The target was a phosphotransferase from Gammaproteobacteria, possibly a single domain of the full protein. The site lay across an N-terminal strand, its flanking loops and the end of a helix. The binder was a 114-residue nanobody.

Target sequence: MCLLEAVLAWDEQTIRCTTDSHRDPRNPLRSDERLSALHLCEYGAQAMAVHGGLLARLEHGGTAAPGMLAALREVEFAVERIDDIEGPLTVVAHKKIVGPTGWLYEFEVAAGARWLARGRVSVIRP

Starting binder: QVQLVESGGGLVQAGGSLRLSCAASGSLENVLILGWYRQAPGKQRELVAAISSQGKLKYADSVKGRFTLSRDNAKNTVYLQMNSLKPEDTAVYYCNVIRFSSYWGQGTQVTVSS

A model of the two together, with the target as the first chain:
């Protein structure tokens, strides 16, 4: 399931996405009717993937290279669950390092002004 | 879901002009990237011209000054005006739109004779 629903803005360094999927009872990441805040890392990773695809399309007309998740680092959460958070989530991913062996992004997730999660996502080329 | 239909390709003499059109089944105002790509026989698909939702316009170096990307949002149509065509421009030209997923047309053949 794609967890993100729309892109609000993007450029070569940053993407800002929005979604209400955390409120969807059909969200496959739910367990016992709850959606753990740990899944905000997947939201961040998906924002990174969308950004990489847009960059690839503008740079060479192709698709983003496939990658393997190598690490989640410096992950912090302000909440334990997100299924009950009102209003849309905003997911921002910032490109930090892109190289021949992989790439690194930082991500942040919020609901309005309410900070929910942040962390770093690194991906390596297979 | 967006369907794209290209038209306007054909055979043209070197130095001539063509205008490609791409009709979209939905609004183009909220797309993230839209533009034209081409693939010549034995080569990989390459960017020709594209514009992002933030207004960043990109042309391949080989077409700068000769090709112009434009759009008519009221008609949900993207255009590629191709002037001063060269035999090296011979390719299948594809329209591409990204809303969240990527959508491609079937392509239209452009053949430039010397």
């Amino acid at each position: 399931m794609c967890l993100l629903e729309a892109v609000l803005a993007w450029d070569e360094q940053t993407i800002r996405c929005t979604t209400d999927s955390h409120r969807d009872p059909r969200n496959p990441l739910r367990s016992d009717e709850r959606l753990s805040a740990l899944h905000l890392c997947e939201y961040g990773a998906q924002a990174m993937a969308v950004h990489g695809g847009l960059l690839a399309r503008l740079e060479h007309g192709g698709t983003a290279a496939p990658g393997m998740l190598a690490a989640l680092r410096e992950v912090e959460f302000a909440v334990e669950r997100i299924d009950d958070i009102e209003g849309p989530l905003t997911v921002v991913a910032h490109k930090k390092i892109v190289g021949p062996t992989g790439w690194l992004y930082e991500f942040e997730v919020a609901a309005g002004a309410r900070w929910l999660a942040r962390g770093r996502v690194s991906v390596i080329r297979p | 879901q967006v369907q794209l239909v290209e038209s306007g390709g054909g055979l043209v003499q070197a130095g001539g002009s063509l205008r490609l059109s791409c009709a979209a089944s939905g609004s183009l105002e909220n797309v993230l990237i839209l533009g034209w790509y081409r693939q010549a026989p034995g080569k990989q698909r390459e960017l020709v011209a594209a514009i992002s939702s933030q207004g960043k316009l990109k042309y391949a170096d080989s077409v700068k000054g000769r090709f112009t990307l434009s759009r008519d949002n009221a008609k949900n149509t993207v255009y590629l005006q191709m002037n001063s065509l060269k035999p090296e421009d011979t390719a299948v030209y594809y329209c591409n739109v990204i809303r969240f997923s990527s959508y491609w047309g079937q392509g239209t053949q452009v053949t430039v004779s010397s």

All structures and binding effects described here were computed, and none was measured. Residues were numbered sequentially along each chain, without an antibody numbering scheme. Mutations always refer to the binder, and each step was compared with the template, the best design up to that point.

## Step 1: I33T/N96F/I98V

In CDR1, I33 packed against target W10, L54, R57 and L58. In CDR3, N96 hydrogen-bonded to target R57, while I98 touched target L54 and R57. Against the template, I33T/N96F/I98V was predicted to be far worse. No reliable complex emerged. Shrinking both isoleucines and removing a hydrogen-bonding group probably undermined contact with the helix, although the effects could not be separated.

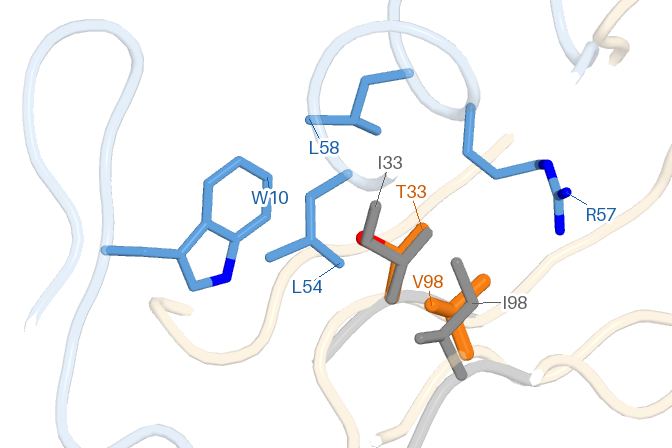
I33T and I98V laid onto the earlier design's pose near target W10, L54, R57 and L58, with old side chains gray, new ones orange and target residues blue. Only one of the repeated predictions is pictured each time, with dashes for its possible hydrogen bonds; the discussion ignores those that don't recur across predictions.

## Step 2: K56V/K58R

In CDR2, K56 formed a salt bridge with target E12, and K58 only grazed target L58 and E59. With K56V/K58R, the binder ranked above the template in predicted binding, and both mutations were carried forward. V56 and R58 each packed against target L58. Covering this leucine may have been worth more than the lysine's salt bridge, since exposed ion pairs compete with water.

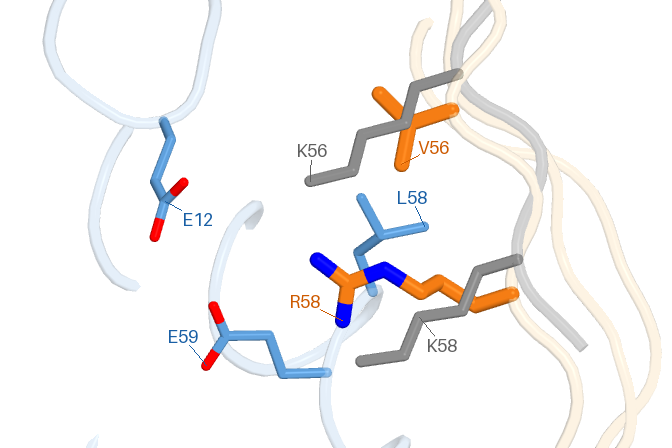
K56V and K58R beside target E12, L58 and E59.

## Step 3: L34M/F100D

L34 in CDR1 made no persistent target contact, whereas F100 in CDR3 lay against target C2, L4, E5, A6, V7 and V50. The L34M/F100D binder was computed to be far looser than the template. Its placement was uncertain. Aspartate was the likelier cause, as it put a charge into a mostly nonpolar patch bordered by the acidic target E5.

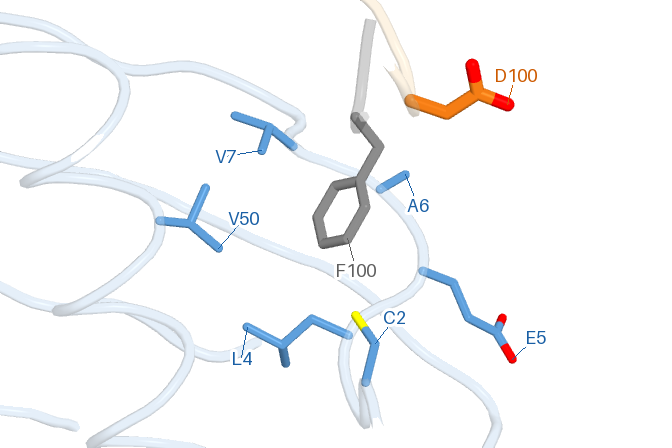
F100D among target C2, L4, E5, A6, V7 and V50.

## Step 4: F100N

Here F100, which covered the target's N-terminal patch, was changed alone. Were the binder to take on F100N, the expected result would be a large loss of binding. The variant had no dependable pose. Even an uncharged polar replacement was therefore damaging, suggesting that the patch needed the ring's broad nonpolar surface.

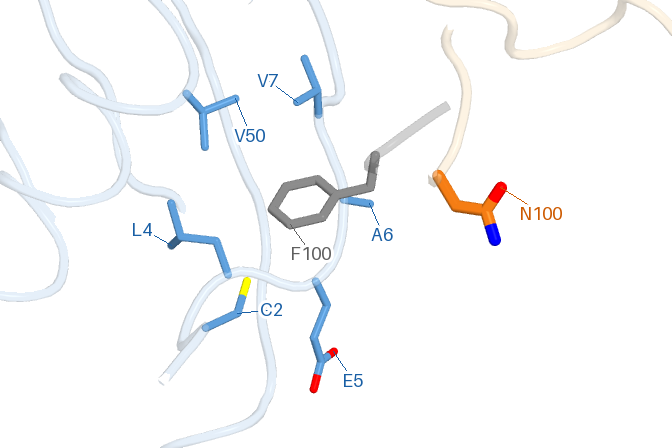
F100N among target C2, L4, E5, A6, V7 and V50.

## Step 5: L32M/V56L/I98M

L32 in CDR1 touched target V7 and L54, V56 touched target L58, and I98 touched target L54 and R57. With L32M/V56L/I98M, the modelled binder gripped the target much worse. It could not be placed with confidence. All three replacements were hydrophobic, so shape or the greater flexibility of methionine may have mattered.

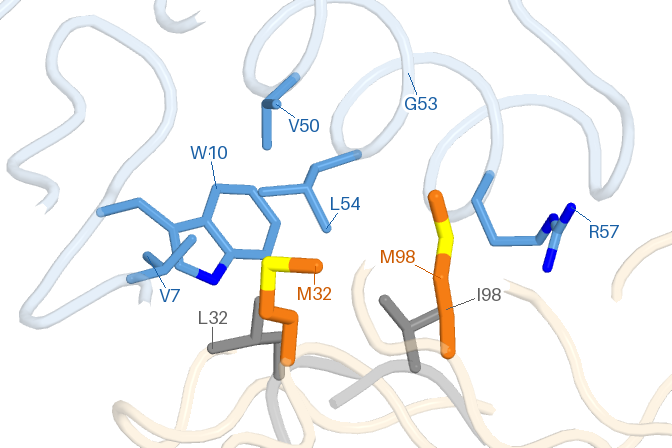
L32M and I98M near target V7, W10, L54 and R57.

## Step 6: V56F/N96Y

V56 rested on target L58, and N96 hydrogen-bonded to target R57. The V56F/N96Y variant was predicted to bind far less strongly. No convincing binding mode was found. Either ring could have crowded the helix, and this was the second unfavorable variant with an aromatic residue at binder position 96.

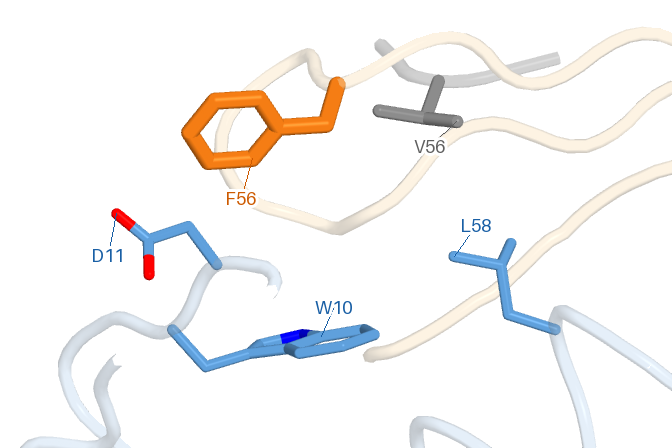
V56F near target W10, D11 and L58.

## Step 7: S53Y/F100M

S53 in CDR2 hydrogen-bonded to target W10, and F100 covered the N-terminal patch. Relative to the template, S53Y/F100M was computed to be far worse. The complex was poorly defined. Methionine may have been an inadequate substitute for the flat ring, but the tyrosine could also have contributed.

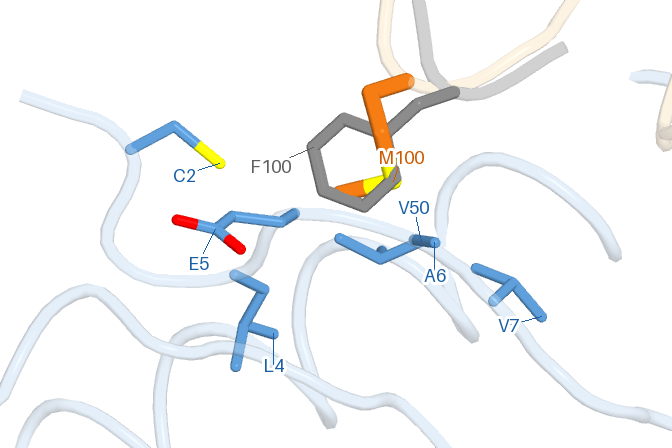
F100M among target C2, L4, E5, A6, V7 and V50.

## Step 8: S102D

S102 in CDR3 hydrogen-bonded to target R57. With S102D, the binder was predicted to rank above the template, and it became the new template. D102 formed a salt bridge with R57, and this added charge pairing probably explained the gain. Nearby contacts also shifted. L32 gained packing and a backbone hydrogen bond with target W10, and framework L47 reached target G61. Framework Y37 lost its hydrogen bond to the target R57 backbone, and I98 left target L54.

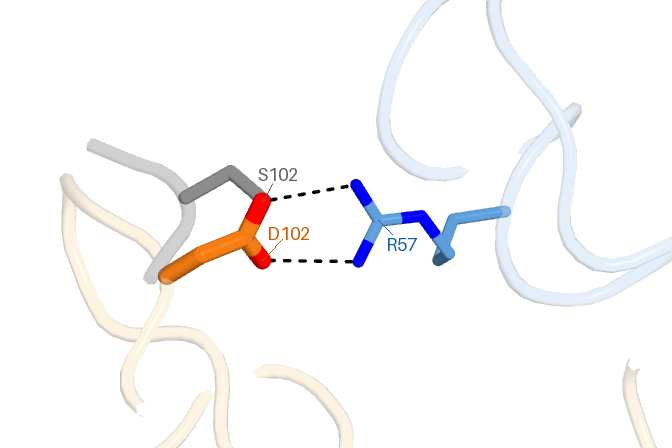
S102D beside target R57.

## Step 9: L32M/I51Q/D102L

L32 contacted target V7, W10 and L54, I51 in CDR2 skimmed target L58, and D102 paired with target R57. The L32M/I51Q/D102L binder was expected to be much looser than the template. It gave no trustworthy pose. Leucine could supply neither a salt bridge nor a side-chain hydrogen bond to the arginine, a plausible cost, though the other mutations were not excluded.

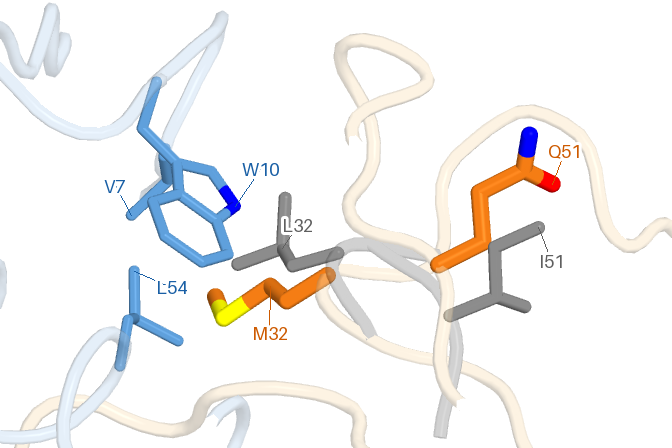
L32M and I51Q, shown with target V7, W10 and L54.

## Step 10: Q54A/V56A/F100D

Q54 in CDR2 hydrogen-bonded to the target W10 backbone and touched target D11. V56 lay on target L58, and F100 on target C2 and L4 through V7. Adopting Q54A/V56A/F100D was predicted to cause a large loss of binding. The binder's position was unresolved. Loss of the ring was an obvious suspect, but alanine at position 56 also offered less surface to target L58.

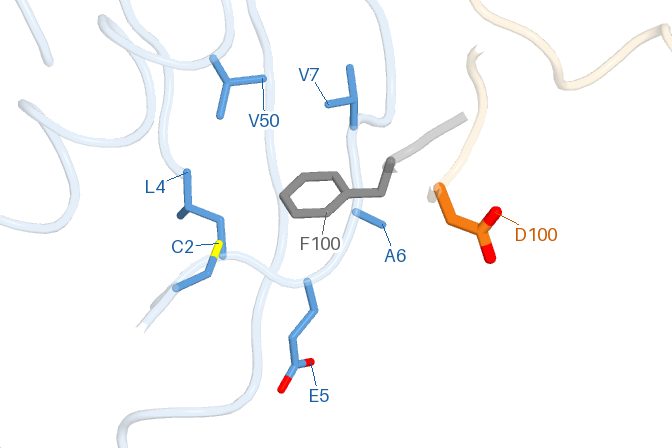
F100D laid onto the earlier design's pose among target C2, L4, E5, A6, V7 and V50.

## Step 11: L32Q/R58K/F100Y

L32 packed on target V7, W10 and L54. In this template R58 touched target L58 and formed a salt bridge with target E12, while F100 occupied the N-terminal patch. With L32Q/R58K/F100Y, the binder's predicted grip was far worse.

Q32 kept the leucine's packing partners and hydrogen-bonded to target W10 and the V7 backbone. K58 exchanged the arginine's contacts for a hydrogen bond to the target E59 backbone. Y100 touched target C2, L4 and V50 but lost E5, A6 and V7, and L47 lost contact with target H60. The new hydrogen bonds apparently did not repay the cost of placing polar groups against nonpolar surface.

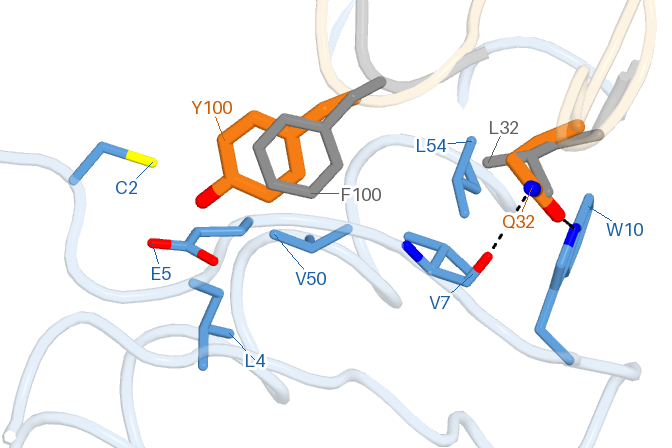
F100Y and L32Q near target C2, L4, V7, W10, V50 and L54.

## Step 12: S53M/Q54A/R58K

In CDR2, S53 and Q54 both hydrogen-bonded to target W10, and Q54 also touched target D11. R58 contacted target E12 and L58. The S53M/Q54A/R58K variant was predicted to bind more strongly, and all three mutations were retained.

M53 packed along target L8, A9 and W10, and A54 still touched D11. K58 lay on target L58 and formed a salt bridge with target E59, while Y37 gained a hydrogen bond to target R57. Nonpolar coverage of the strand may have outweighed the lost hydrogen bonds, but no single mutation could be credited.

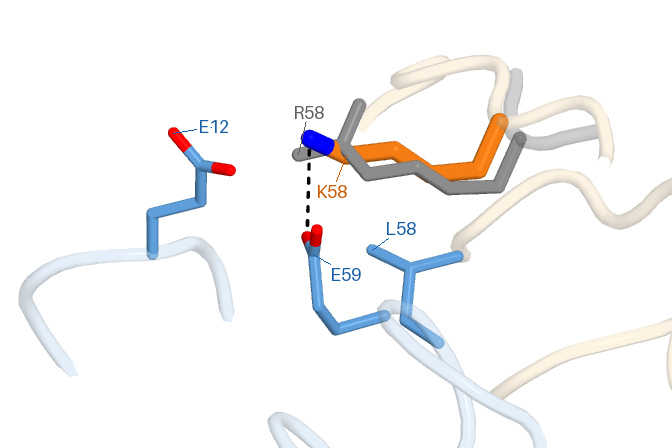
R58K beside target E12, L58 and E59.

## Step 13: A54E/K58T/D102N

A54 touched target D11, K58 contacted target L58 and E59, and D102 paired with target R57. Compared with the template, A54E/K58T/D102N was modelled as far worse. No credible complex was obtained. Electrostatics offered a likely explanation, since the mutations removed the charges behind both salt bridges and placed an acid near target D11 and E12.

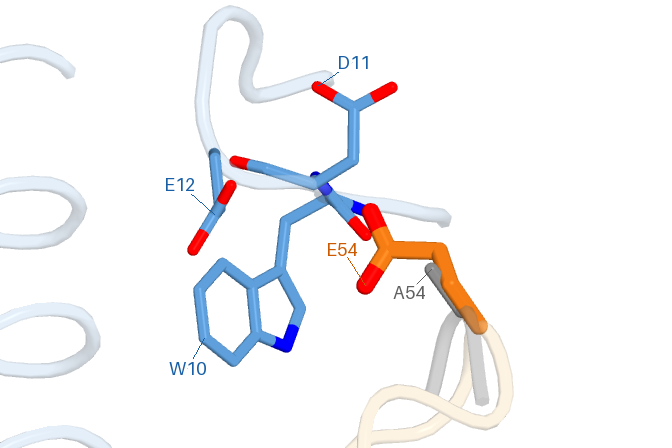
A54E laid onto the earlier design's pose near target W10, D11 and E12.

## Step 14: M53S/V56A/K58R

M53 covered target L8, A9 and W10. V56 and K58 both touched target L58, and K58 also paired with target E59. With M53S/V56A/K58R, predicted binding fell far below that of the template. The pose was unreliable. S53 and R58 had both been present in earlier templates, which pointed to V56A, perhaps together with the inherited A54. The same pair of alanines had appeared in step 10.

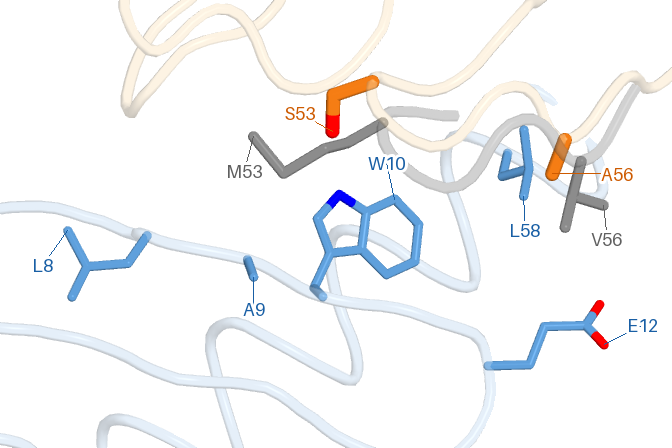
M53S and V56A laid onto the earlier design's pose near target L8, A9, W10, E12 and L58.

## Step 15: S101G

S101 in CDR3 had no lasting contact with the target. The S101G binder was computed to be on par with the template, which was kept. G101 made no steady contact either. F100 lost target C2 and V7, and K58 gained packing on target E59, with no evident net effect.

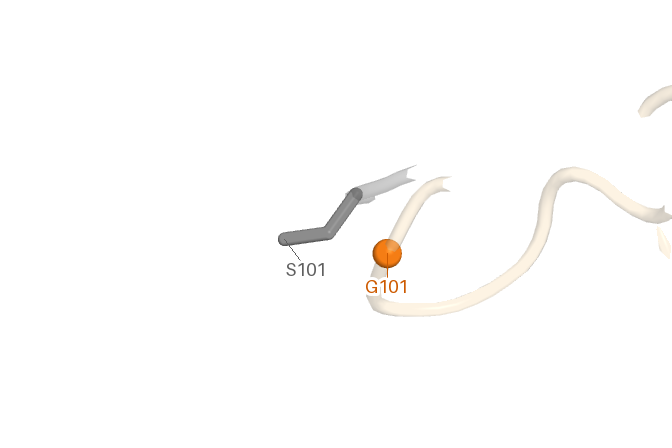
S101G, with no target residue close enough to be drawn.

## Step 16: N30D

N30 in CDR1 did not consistently touch the target. Were the binder to carry N30D, essentially no change in binding would be expected, and the template stood. D30 also stayed clear of the target, so its charge presumably had little to act on.

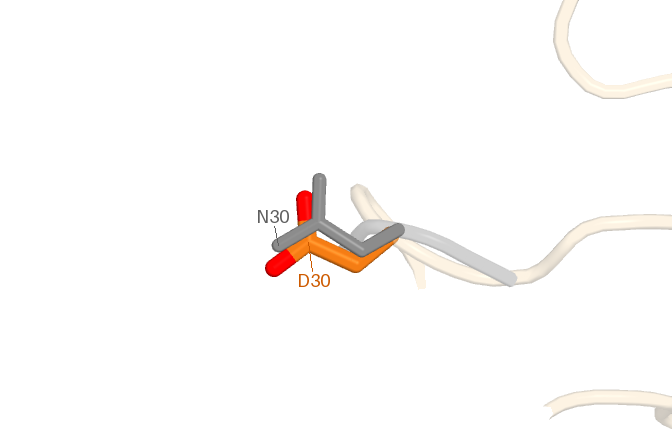
N30D, with no target residue close enough to be drawn.

## Step 17: R99E

R99 in CDR3 had no regular partner on the target. With R99E, the modelled binder gripped the target about the same, and the mutation was not adopted. E99 likewise made no steady contact, which probably explained why even a charge reversal was tolerated.

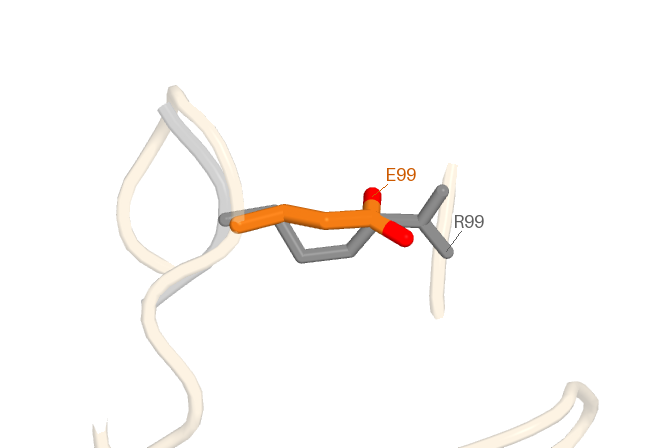
R99E, with no target residue close enough to be drawn.

## Final design and preferences of the site

The best design came from step 12 and carried S53M/Q54A/K56V/S102D, with position 58 returned to lysine. It was predicted to bind far better than the starting nanobody, through a confidently modelled interface.

Final binder: QVQLVESGGGLVQAGGSLRLSCAASGSLENVLILGWYRQAPGKQRELVAAISMAGVLKYADSVKGRFTLSRDNAKNTVYLQMNSLKPEDTAVYYCNVIRFSDYWGQGTQVTVSS

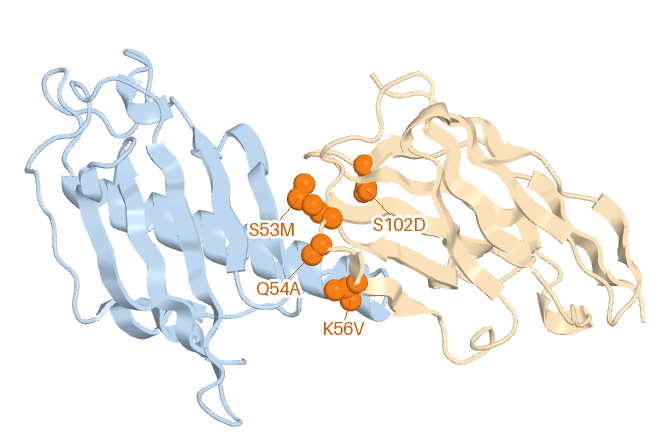
The final complex, with the target pale blue, the binder pale orange and side chains that differ from the start as orange spheres.

The predictions favored closely fitted nonpolar side chains over the target's strand and helix. Binder F100 covered target C2, L4 and V7, and every variant replacing it fared badly, although only F100N was tested alone. Binder L32 and I33 shared target W10 and L54, M53 lay along target L8 to W10, and V56 covered target L58. Variants with a larger or smaller residue in place of V56 were disfavored, always alongside other mutations.

Around this core, the predictions favored complementary charge. Target R57 was best met by an acid at binder position 102, supported by hydrogen bonds from Y37 and N96 and packing from I33 and I98. Binder K58 paired with target E59, though its advantage over arginine was not isolated.

The predictions argued against polar replacements for F100 and, more tentatively, against rings at binder position 96, an acid at position 54 and changes in the shape of L32, I33 or I98. Binder positions 30, 99 and 101 tolerated the substitutions tried but offered no predicted gain.